# A nanobody against a VOC domain protein

Our target was a VOC domain-containing protein from the Terrabacteria group of bacteria, and the sequence used here may be just one domain of it. The site of interest consisted of one face of a helix and the loop that follows it, a surface where hydrophobic side chains lie among charged ones.

The target sequence: MATARIGSITLDCDDPVALADFWSAMLDGVVTHTTERYACVRAGSLVLTALRVPDHRPPEWPGGAVPKQMHLDLVVADLDDGAAEAVRLGARLSPEQFAPELCRVLFDPAGHPFCVCLDREPF

The starting binder, a nanobody (VHH): QVQLQESGGGLVQAGGSLRLSCAASGSNFSNAQMGWYRQAPGKQREFVAISVGDLTLYAGSVKGRFTISRDNAKNTVYLQMNSLEPEDTAVYYCNVHTTRARYWGQGTQVTVSA

The two are predicted to dock like this:
């Protein structure tokens, strides 16, 4: 038995509803809770919490004044299709890519970097 | 003050070609996502193509027929549309998406007749 289980991953933002709408569409999930301060998305066993924070400053990648600390890796069947769908839903594709044949780096509506990746170990 | 000005729309017969241009002003967009969306009457605006860095992405319905390109010195993005079909009829909108904002042009009408 593990001491704990993951309950939620929290993403800071200035607009919880907009961020939750993006992630629910992206992951085929459901917005389960909405308050003035946060919105939650459930997608299978994953819960994402979009949390309003004062003076949210979008992270940068690569590097910068507010660097990325954590990101999600999403498994997709096709990199171009996955990236195009994310862009359609409101993400922005990064002009810089480190391994574009395996992954694509994008930013969600709150500016958090994330990747869409082909299925491979350790996924 | 960011402004996007589309040009190059018009009427063309099926199988024909058009080239759209979108000149951006008010900022340098060489690192921004620049692209094209379209909206047919009674439908939602849909993604067509984007260019960012060395990457391009296309909607499946236009892949192989449309080509996006950009000239960073002119702050301009282009859409070369070949093998046009009546279902490509729509208002085409230029879009620029930066870390801070999304910007939209006024749109240019493309009409493809049978």
């Amino acid at each position: 038995m593990a001491t704990a289980r993951i309950g939620s991953i929290t993403l800071d933002c200035d607009d919880p509803v907009a961020l939750a709408d993006f992630w629910s569409a992206m992951l085929d999930g459901v917005v389960t809770h909405t308050t003035e301060r946060y919105a939650c998305v459930r997608a299978g066993s994953l819960v994402l919490t979009a949390l309003r924070v004062p003076d949210h400053r979008p992270p940068e990648w690569p590097g910068g004044a507010v660097p990325k600390q954590m990101h999600l890796d999403l498994v997709v069947a096709d990199l171009d299709d996955g990236a195009a769908e994310a862009v359609r839903l409101g993400a922005r594709l990064s002009p810089e890519q480190f391994a574009p044949e395996l992954c694509r780096v994008l930013f969600d509506p709150a500016g958090h970097p994330f990747c869409v990746c082909l299925d491979r170990e350790p996924f | 003050q960011v402004q996007l000005q589309e040009s190059g729309g018009g009427l063309v017969q099926a199988g024909g070609s058009l080239r759209l241009s979108c000149a951006a002003s008010g900022s340098n967009f060489s690192n921004a996502q620049m692209g094209w969306y379209r909206q047919a009457p009674g439908k939602q605006r849909e993604f067509v193509a984007i260019s960012v860095g060395d990457l391009t992405l296309y909607a499946g319905s236009v892949k192989g027929r449309f080509t996006i390109s950009r000239d960073n010195a002119k702050n301009t993005v282009y859409l070369q549309m070949n093998s046009l079909e009546p279902e490509d009829t729509a208002v085409y909108y230029c879009n620029v998406h930066t870390t801070r904002a999304r910007y939209w042009g006024q749109g240019t009408q493309v009409t493809v007749s049978a």

Residues are numbered sequentially along each chain, without an antibody numbering scheme. All the structures were modeled, so please take every effect on binding as a prediction, never a measurement.

Let's get our bearings in the starting model. The binder's framework residue F47 lay against the target's helix at A84, V87 and R88. From CDR2, I50, V52, L55 and L57 gathered around the target's L93, reaching the helix on one side and P95 and Q97 on the other. In CDR1, Q33 hydrogen-bonded to the backbone of L93, and it joined H97 and T99 of CDR3 against the target's R92. Each variant was made from the best design so far and compared with it.

## CDR2 and its neighboring loops

We begin with I50W, which the calculation strongly disfavored. The binder's I50 had rested against the target's V87 and L93, and with tryptophan there, the complex could no longer be modeled with confidence. Both side chains are hydrophobic, so size is the likely explanation: a rigid double ring may not fit where isoleucine did. The starting design was kept.

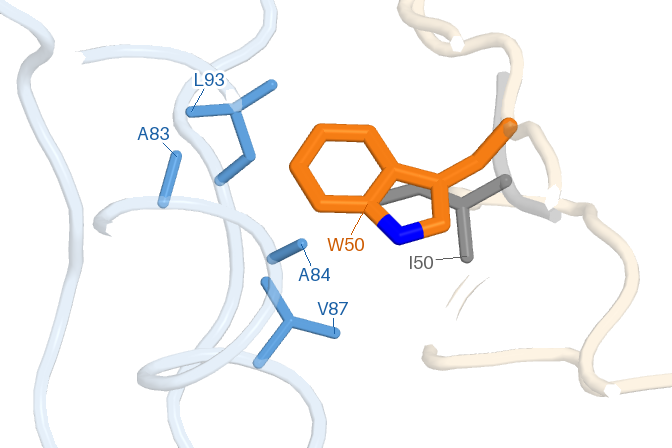
I50W beside target A83, A84, V87 and L93, with the old side chain in gray, the new one in orange and target residues in blue, as in all the close-ups. These views use one predicted model apiece and draw its polar contacts as dashes; the discussion ignores those that don't recur across predictions.

The pair D54T+H97R was predicted to diminish binding sharply. The binder's D54 had made no steady contact, whereas its H97 lay against the target's R92, and the variant had no reliable placement. An arginine facing another arginine could be repulsive, but the mutations came together and we can't assign the loss to either. Both were dropped.

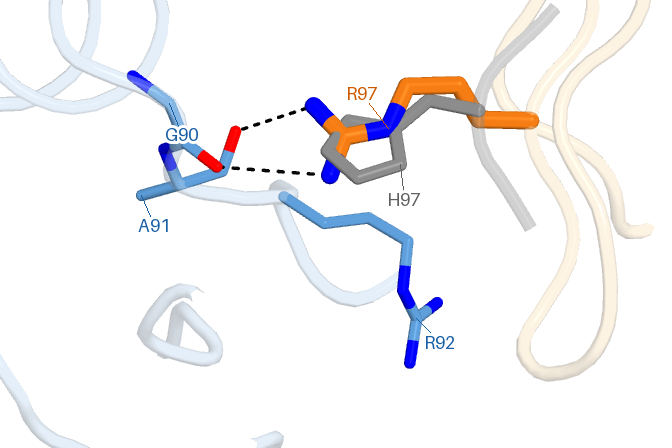
The H97R mutation with target G90, A91 and R92.

With G53Y, predicted binding was reduced. The binder's G53 had only grazed the target's P95, and the tyrosine variant gave no trustworthy pose. Aromatic rings often stack well on proline, but one this large may have been too much for that spot in CDR2. Glycine stayed.

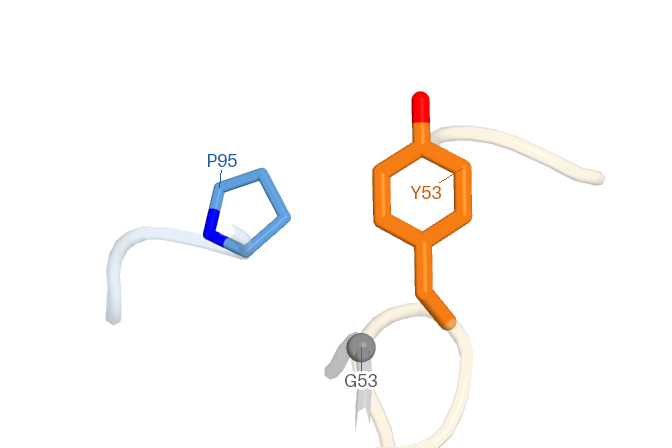
G53Y next to target P95.

N31L+V52L was heavily disfavored by the calculation. The binder's N31 had been at the very edge of the target's P95, while V52 sat against both L93 and P95. Afterward the binder's position was uncertain. Leucine reaches farther than valine and might have crowded that contact, though the pair doesn't let us separate this from an effect at position 31. Neither was kept.

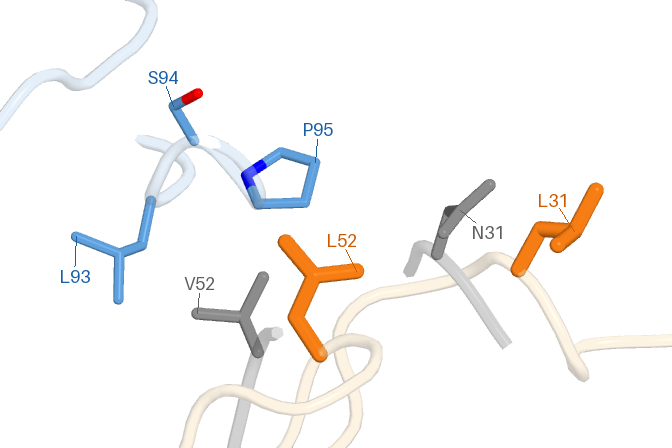
V52L and N31L with target L93, S94 and P95.

## CDR1 and CDR2 around the target's L93 and P95

Q33M brought a large drop in predicted binding. The binder's glutamine had leaned on the target's R92 and hydrogen-bonded to the backbone of L93, and methionine left us without a dependable model. It has a similar length but lacks the amide, so the loss of that hydrogen bond is a reasonable inference. A backbone group covered by a binder generally needs a polar partner to replace the water it gives up. The mutation was discarded.

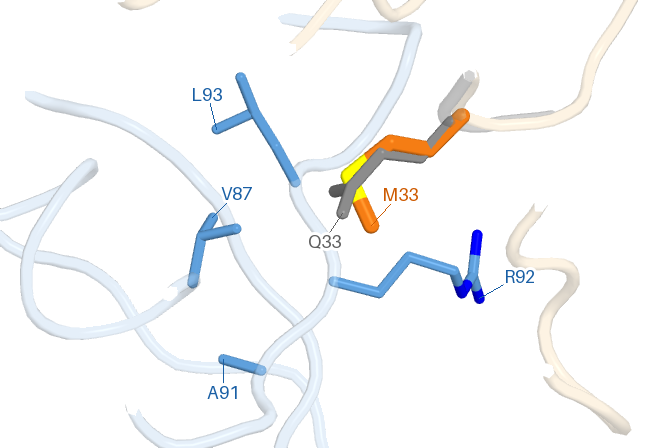
Q33M, with the variant laid onto the earlier design's pose, near target V87, A91, R92 and L93.

For V52T, predicted binding was essentially unchanged. Threonine has nearly the shape of valine, and it preserved the contacts with the target's L93 and P95 while adding a hydrogen bond to the L93 backbone. Why no gain from a new bond? Perhaps it only repaid the cost of taking a hydroxyl out of water. The starting sequence remained the best design so far.

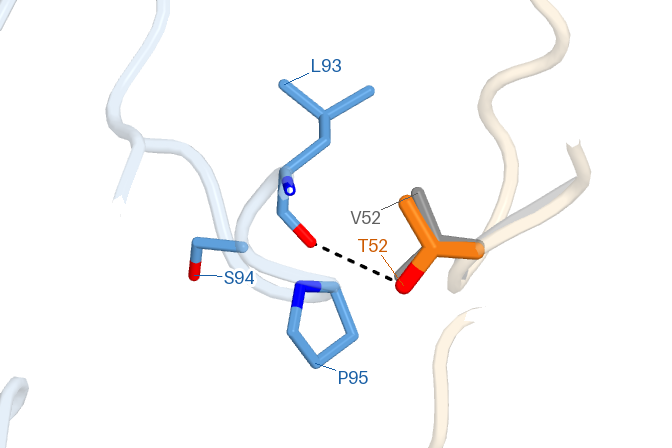
V52T alongside target L93, S94 and P95.

Q33N+Y58F was favored by the calculation. Asparagine kept the contact with the target's R92 and the hydrogen bond to the L93 backbone, and it now nestled against L93 as well. Elsewhere, the binder's N31 settled onto the target's P95. At binder position 58, phenylalanine just brushed the target's A84, as tyrosine had.

The shorter amide may have let the surfaces sit closer, but neither mutation was tried alone, so the credit belongs to the pair. This variant became the best design so far.

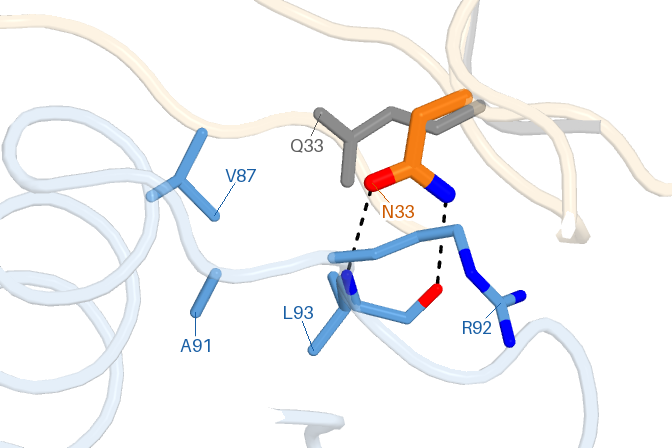
The Q33N mutation among target V87, A91, R92 and L93.

On that background, N31I made no appreciable difference to predicted binding. The binder's asparagine had rested on the target's P95, and isoleucine did the same. This position apparently accepted either a polar or a hydrophobic side chain, as residues at the rim of an interface often do. N31 was retained.

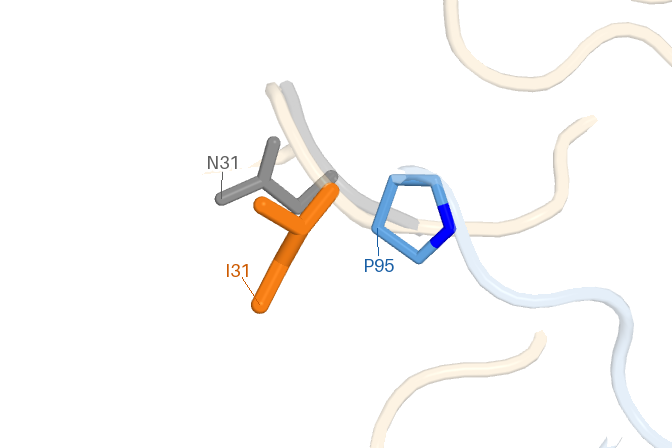
N31I beside target P95.

L57W was predicted to diminish binding greatly. The binder's L57 had bridged the two parts of the site, touching D80, A83 and A84 on the target's helix and L93 in its loop. With tryptophan, no convincing arrangement emerged. Leucine seems to have matched this space closely, and a broad, flat ring probably could not take its place. We carry on with leucine.

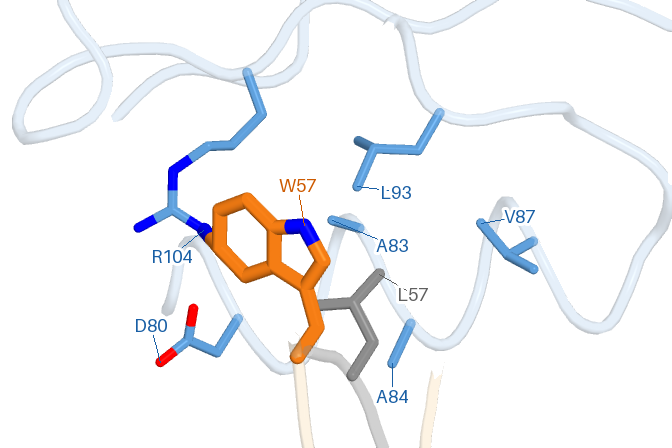
L57W with target D80, A83, A84, V87, L93 and R104.

With G53V, predicted binding was improved. Where the binder's glycine had hardly reached the target's P95, valine made a proper contact, although the binder's I50 lost its contact with L93. Remember that tyrosine had been disfavored here, on the starting background. Together, the results suggest room for a compact hydrophobic group against the proline ring, but not for a large aromatic one. G53V joined Q33N+Y58F in the best design so far.

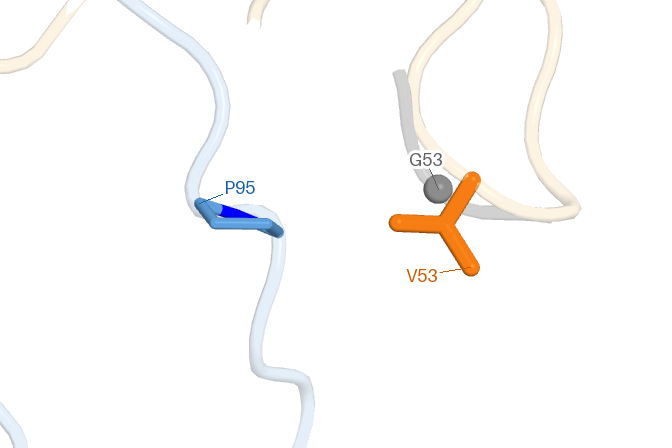
G53V next to target P95.

## CDR3 and the target's G90 to R92

Now to CDR3, where the calculation strongly disfavored H97F. The binder's histidine had lain against the target's R92, and so did the phenylalanine, so the contacts don't explain the loss. One possibility is that histidine's small ring and polar nitrogens suited this position in a way that a benzene ring could not. Histidine stayed.

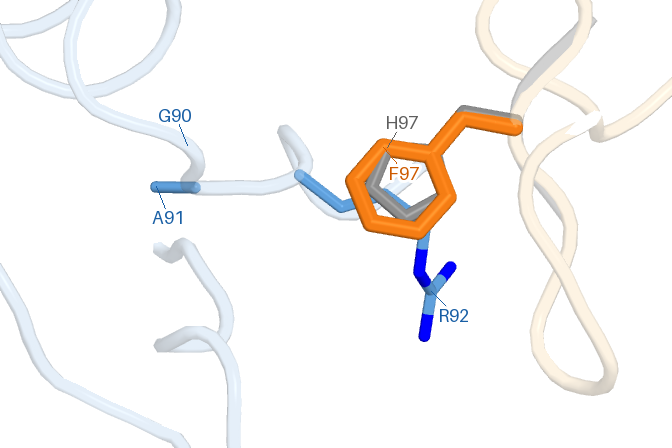
H97F near target G90, A91 and R92.

R102E reduced predicted binding by a wide margin. The binder's R102 had made only a glancing contact with the target's G90, yet the glutamate variant could not be placed reliably. So faint a contact hardly accounts for that. Arginine may have mattered through its charge or by supporting the shape of CDR3, and it was kept.

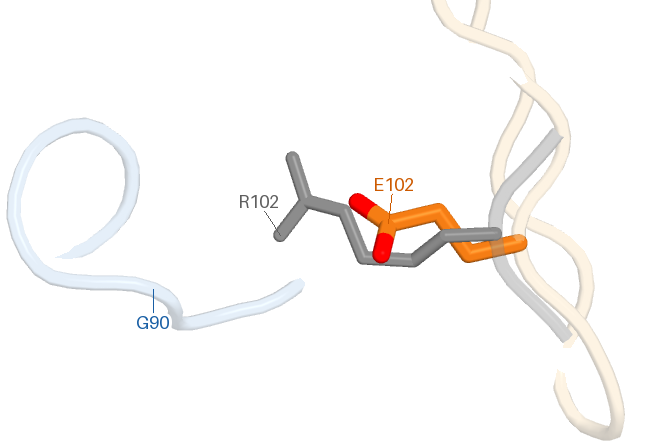
R102E, with the variant laid onto the earlier design's pose, near target G90.

H97N, too, was predicted to diminish binding severely. Asparagine can mimic some of histidine's hydrogen bonding, and it still met the target's R92, so again the contacts offer no explanation. Neither an aromatic ring alone nor a polar group alone had replaced histidine, which suggests that the combination mattered. The variant was set aside.

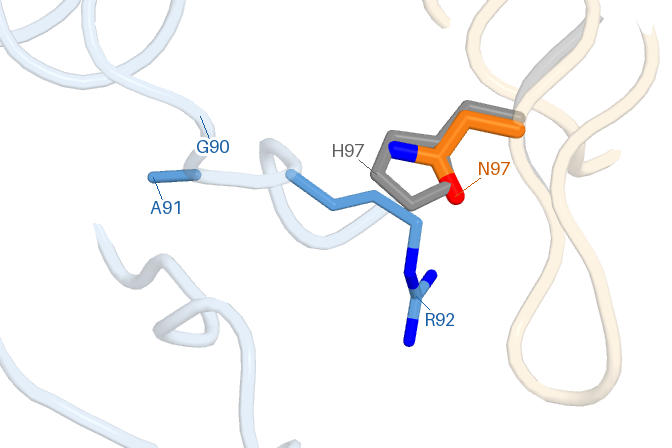
H97N with target G90, A91 and R92.

With R102T, predicted binding fell steeply. Arginine's light touch on the target's G90 again gave way to an uncertain pose. Threonine is neutral, so glutamate's negative charge can't have been the whole story at this binder position. More likely both variants lacked something arginine supplied, such as its length or positive charge. R102 remained.

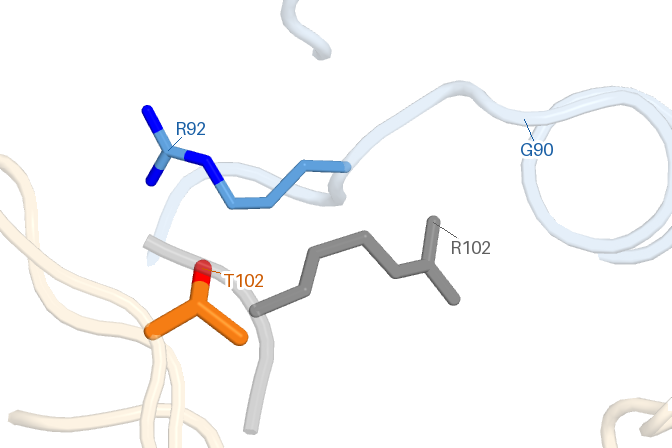
R102T near target G90 and R92.

H97D was disfavored by the calculation, though less severely than the other substitutions at that position. You might expect aspartate to form a salt bridge with the target's R92, but the model showed only the two lying against each other.

The rest of the interface shifted. The binder's N33 and T99 picked up the target's P95, and its R100 formed a salt bridge with the target's E60. Meanwhile the binder's N31 lost P95, N33 no longer nestled against L93, and F47 lost R88. Opposite charge may have softened the loss of histidine, but the new contacts apparently did not make up for the old. H97 was kept.

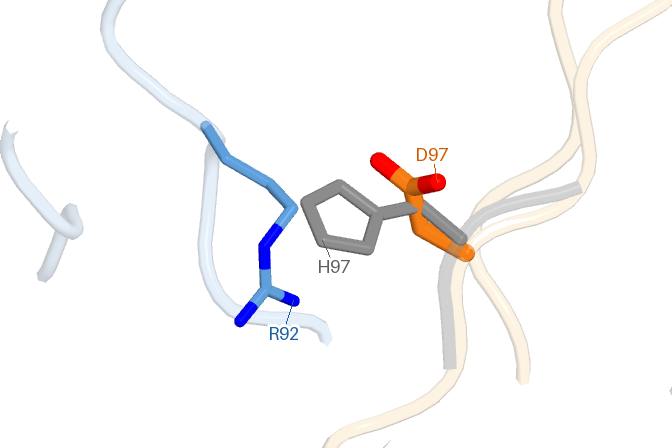
H97D beside target R92, with the old binder laid onto the new pose.

## From the target's helix across to R92

Back in CDR2, L57A caused a large reduction in predicted binding. Leucine had spanned the target's D80, A83, A84 and L93, and the alanine variant had no credible pose. A single methyl group presumably left that space unfilled. With both a larger and a smaller residue disfavored, the binder's L57 looked like a close fit, and it stayed.

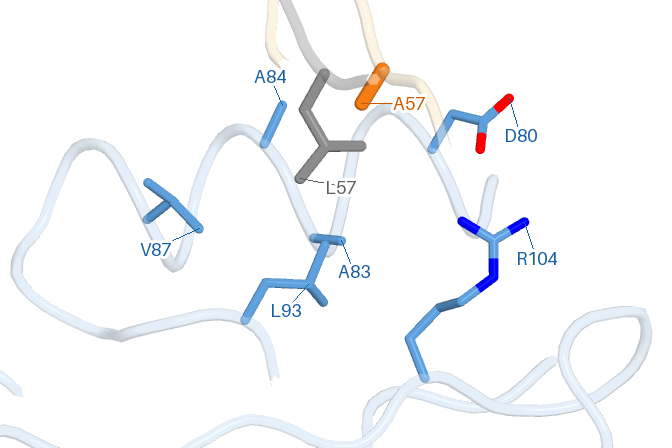
L57A with target D80, A83, A84, V87, L93 and R104.

T99P was predicted to boost binding. By this stage the binder's T99 only skimmed the target's R92, whereas proline sat firmly against it. The ring offers a nonpolar surface for an arginine side chain to lie on, and it also restricts the backbone, which may have steadied CDR3. T99P was carried into the best design so far.

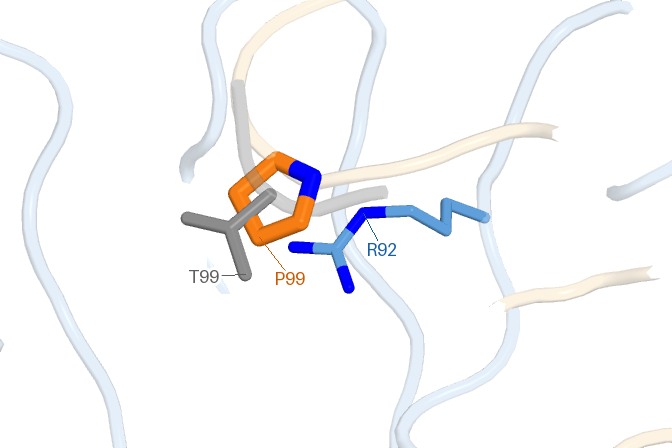
T99P beside target R92.

The calculation came down heavily against N33R. The binder's asparagine had fitted against the target's R92 and L93 while hydrogen-bonding to the L93 backbone, and with arginine the binding mode was unresolved. Arginine can donate hydrogen bonds, but it is much longer and would bring a positive charge close to R92. Taken with the methionine result, this points to a preference for a neutral amide. N33 was retained.

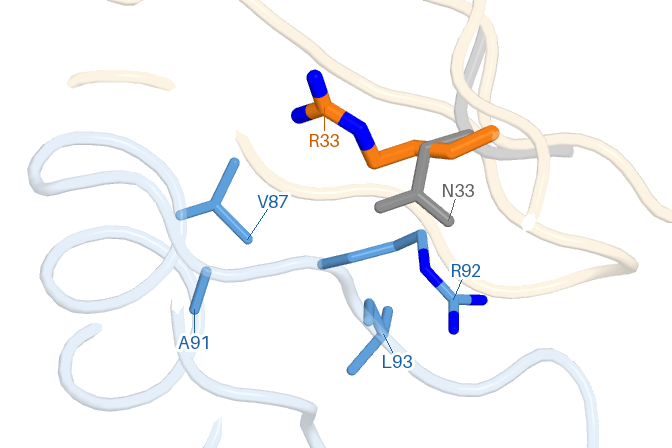
N33R, with the variant laid onto the earlier design's pose, near target V87, A91, R92 and L93.

P99R left predicted binding about where it was. Proline's contact with the target's R92 disappeared, and the arginine instead reached the target's E60, lying against it in a salt bridge, and hydrogen-bonded to the backbone of the target's P58. The binder's L55 also gained contacts with the target's Q97 and R104. This looks like an even trade, perhaps because exposed polar interactions compete with water and proline's rigidity was given up. Proline stayed.

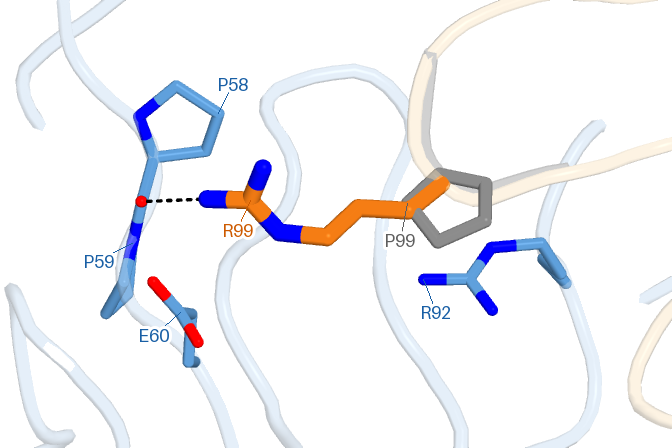
P99R with target P58, P59, E60 and R92.

## The whole interface

The best design overall carried Q33N+G53V+Y58F+T99P. Its predicted binding was greatly improved over the start, and its interface was modeled with confidence.

The final sequence: QVQLQESGGGLVQAGGSLRLSCAASGSNFSNANMGWYRQAPGKQREFVAISVVDLTLFAGSVKGRFTISRDNAKNTVYLQMNSLEPEDTAVYYCNVHTPRARYWGQGTQVTVSA

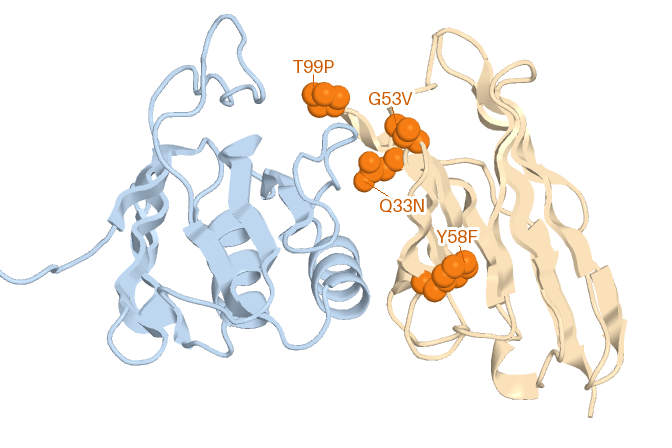
The whole final complex, with the target in pale blue, the binder in pale orange and the side chains that differ from the start as orange spheres.

So what did this target want from a binder? Over its helix and L93, the predictions favored closely fitted hydrophobic side chains. The binder's L57 bridged the helix and L93, I50 met V87, and V52 and L55 lay against L93. The binder's F47 covered A84, V87 and R88, and its K63 formed a salt bridge with the target's D81, though F47, L55 and K63 were never varied.

Along the target's loop, the predictions favored a neutral amide at binder position 33 to hydrogen-bond with the L93 backbone, with asparagine favored in company with F58. The target's P95 suited compact side chains: valine at binder position 53, valine or threonine at 52, and asparagine or isoleucine at 31. Against the target's R92, histidine was preferred at binder position 97 and proline at 99, where an arginine reaching the target's E60 did about as well.

The changes to avoid, by these predictions, were large aromatics at binder positions 50, 53 and 57, alanine at 57, and methionine or arginine at 33. Every replacement tried for the binder's H97 and R102 was disfavored too, even though R102 scarcely met the target. Overall, the calculation favored modest adjustments of fit around R92, L93 and P95, with the hydrophobic center left intact.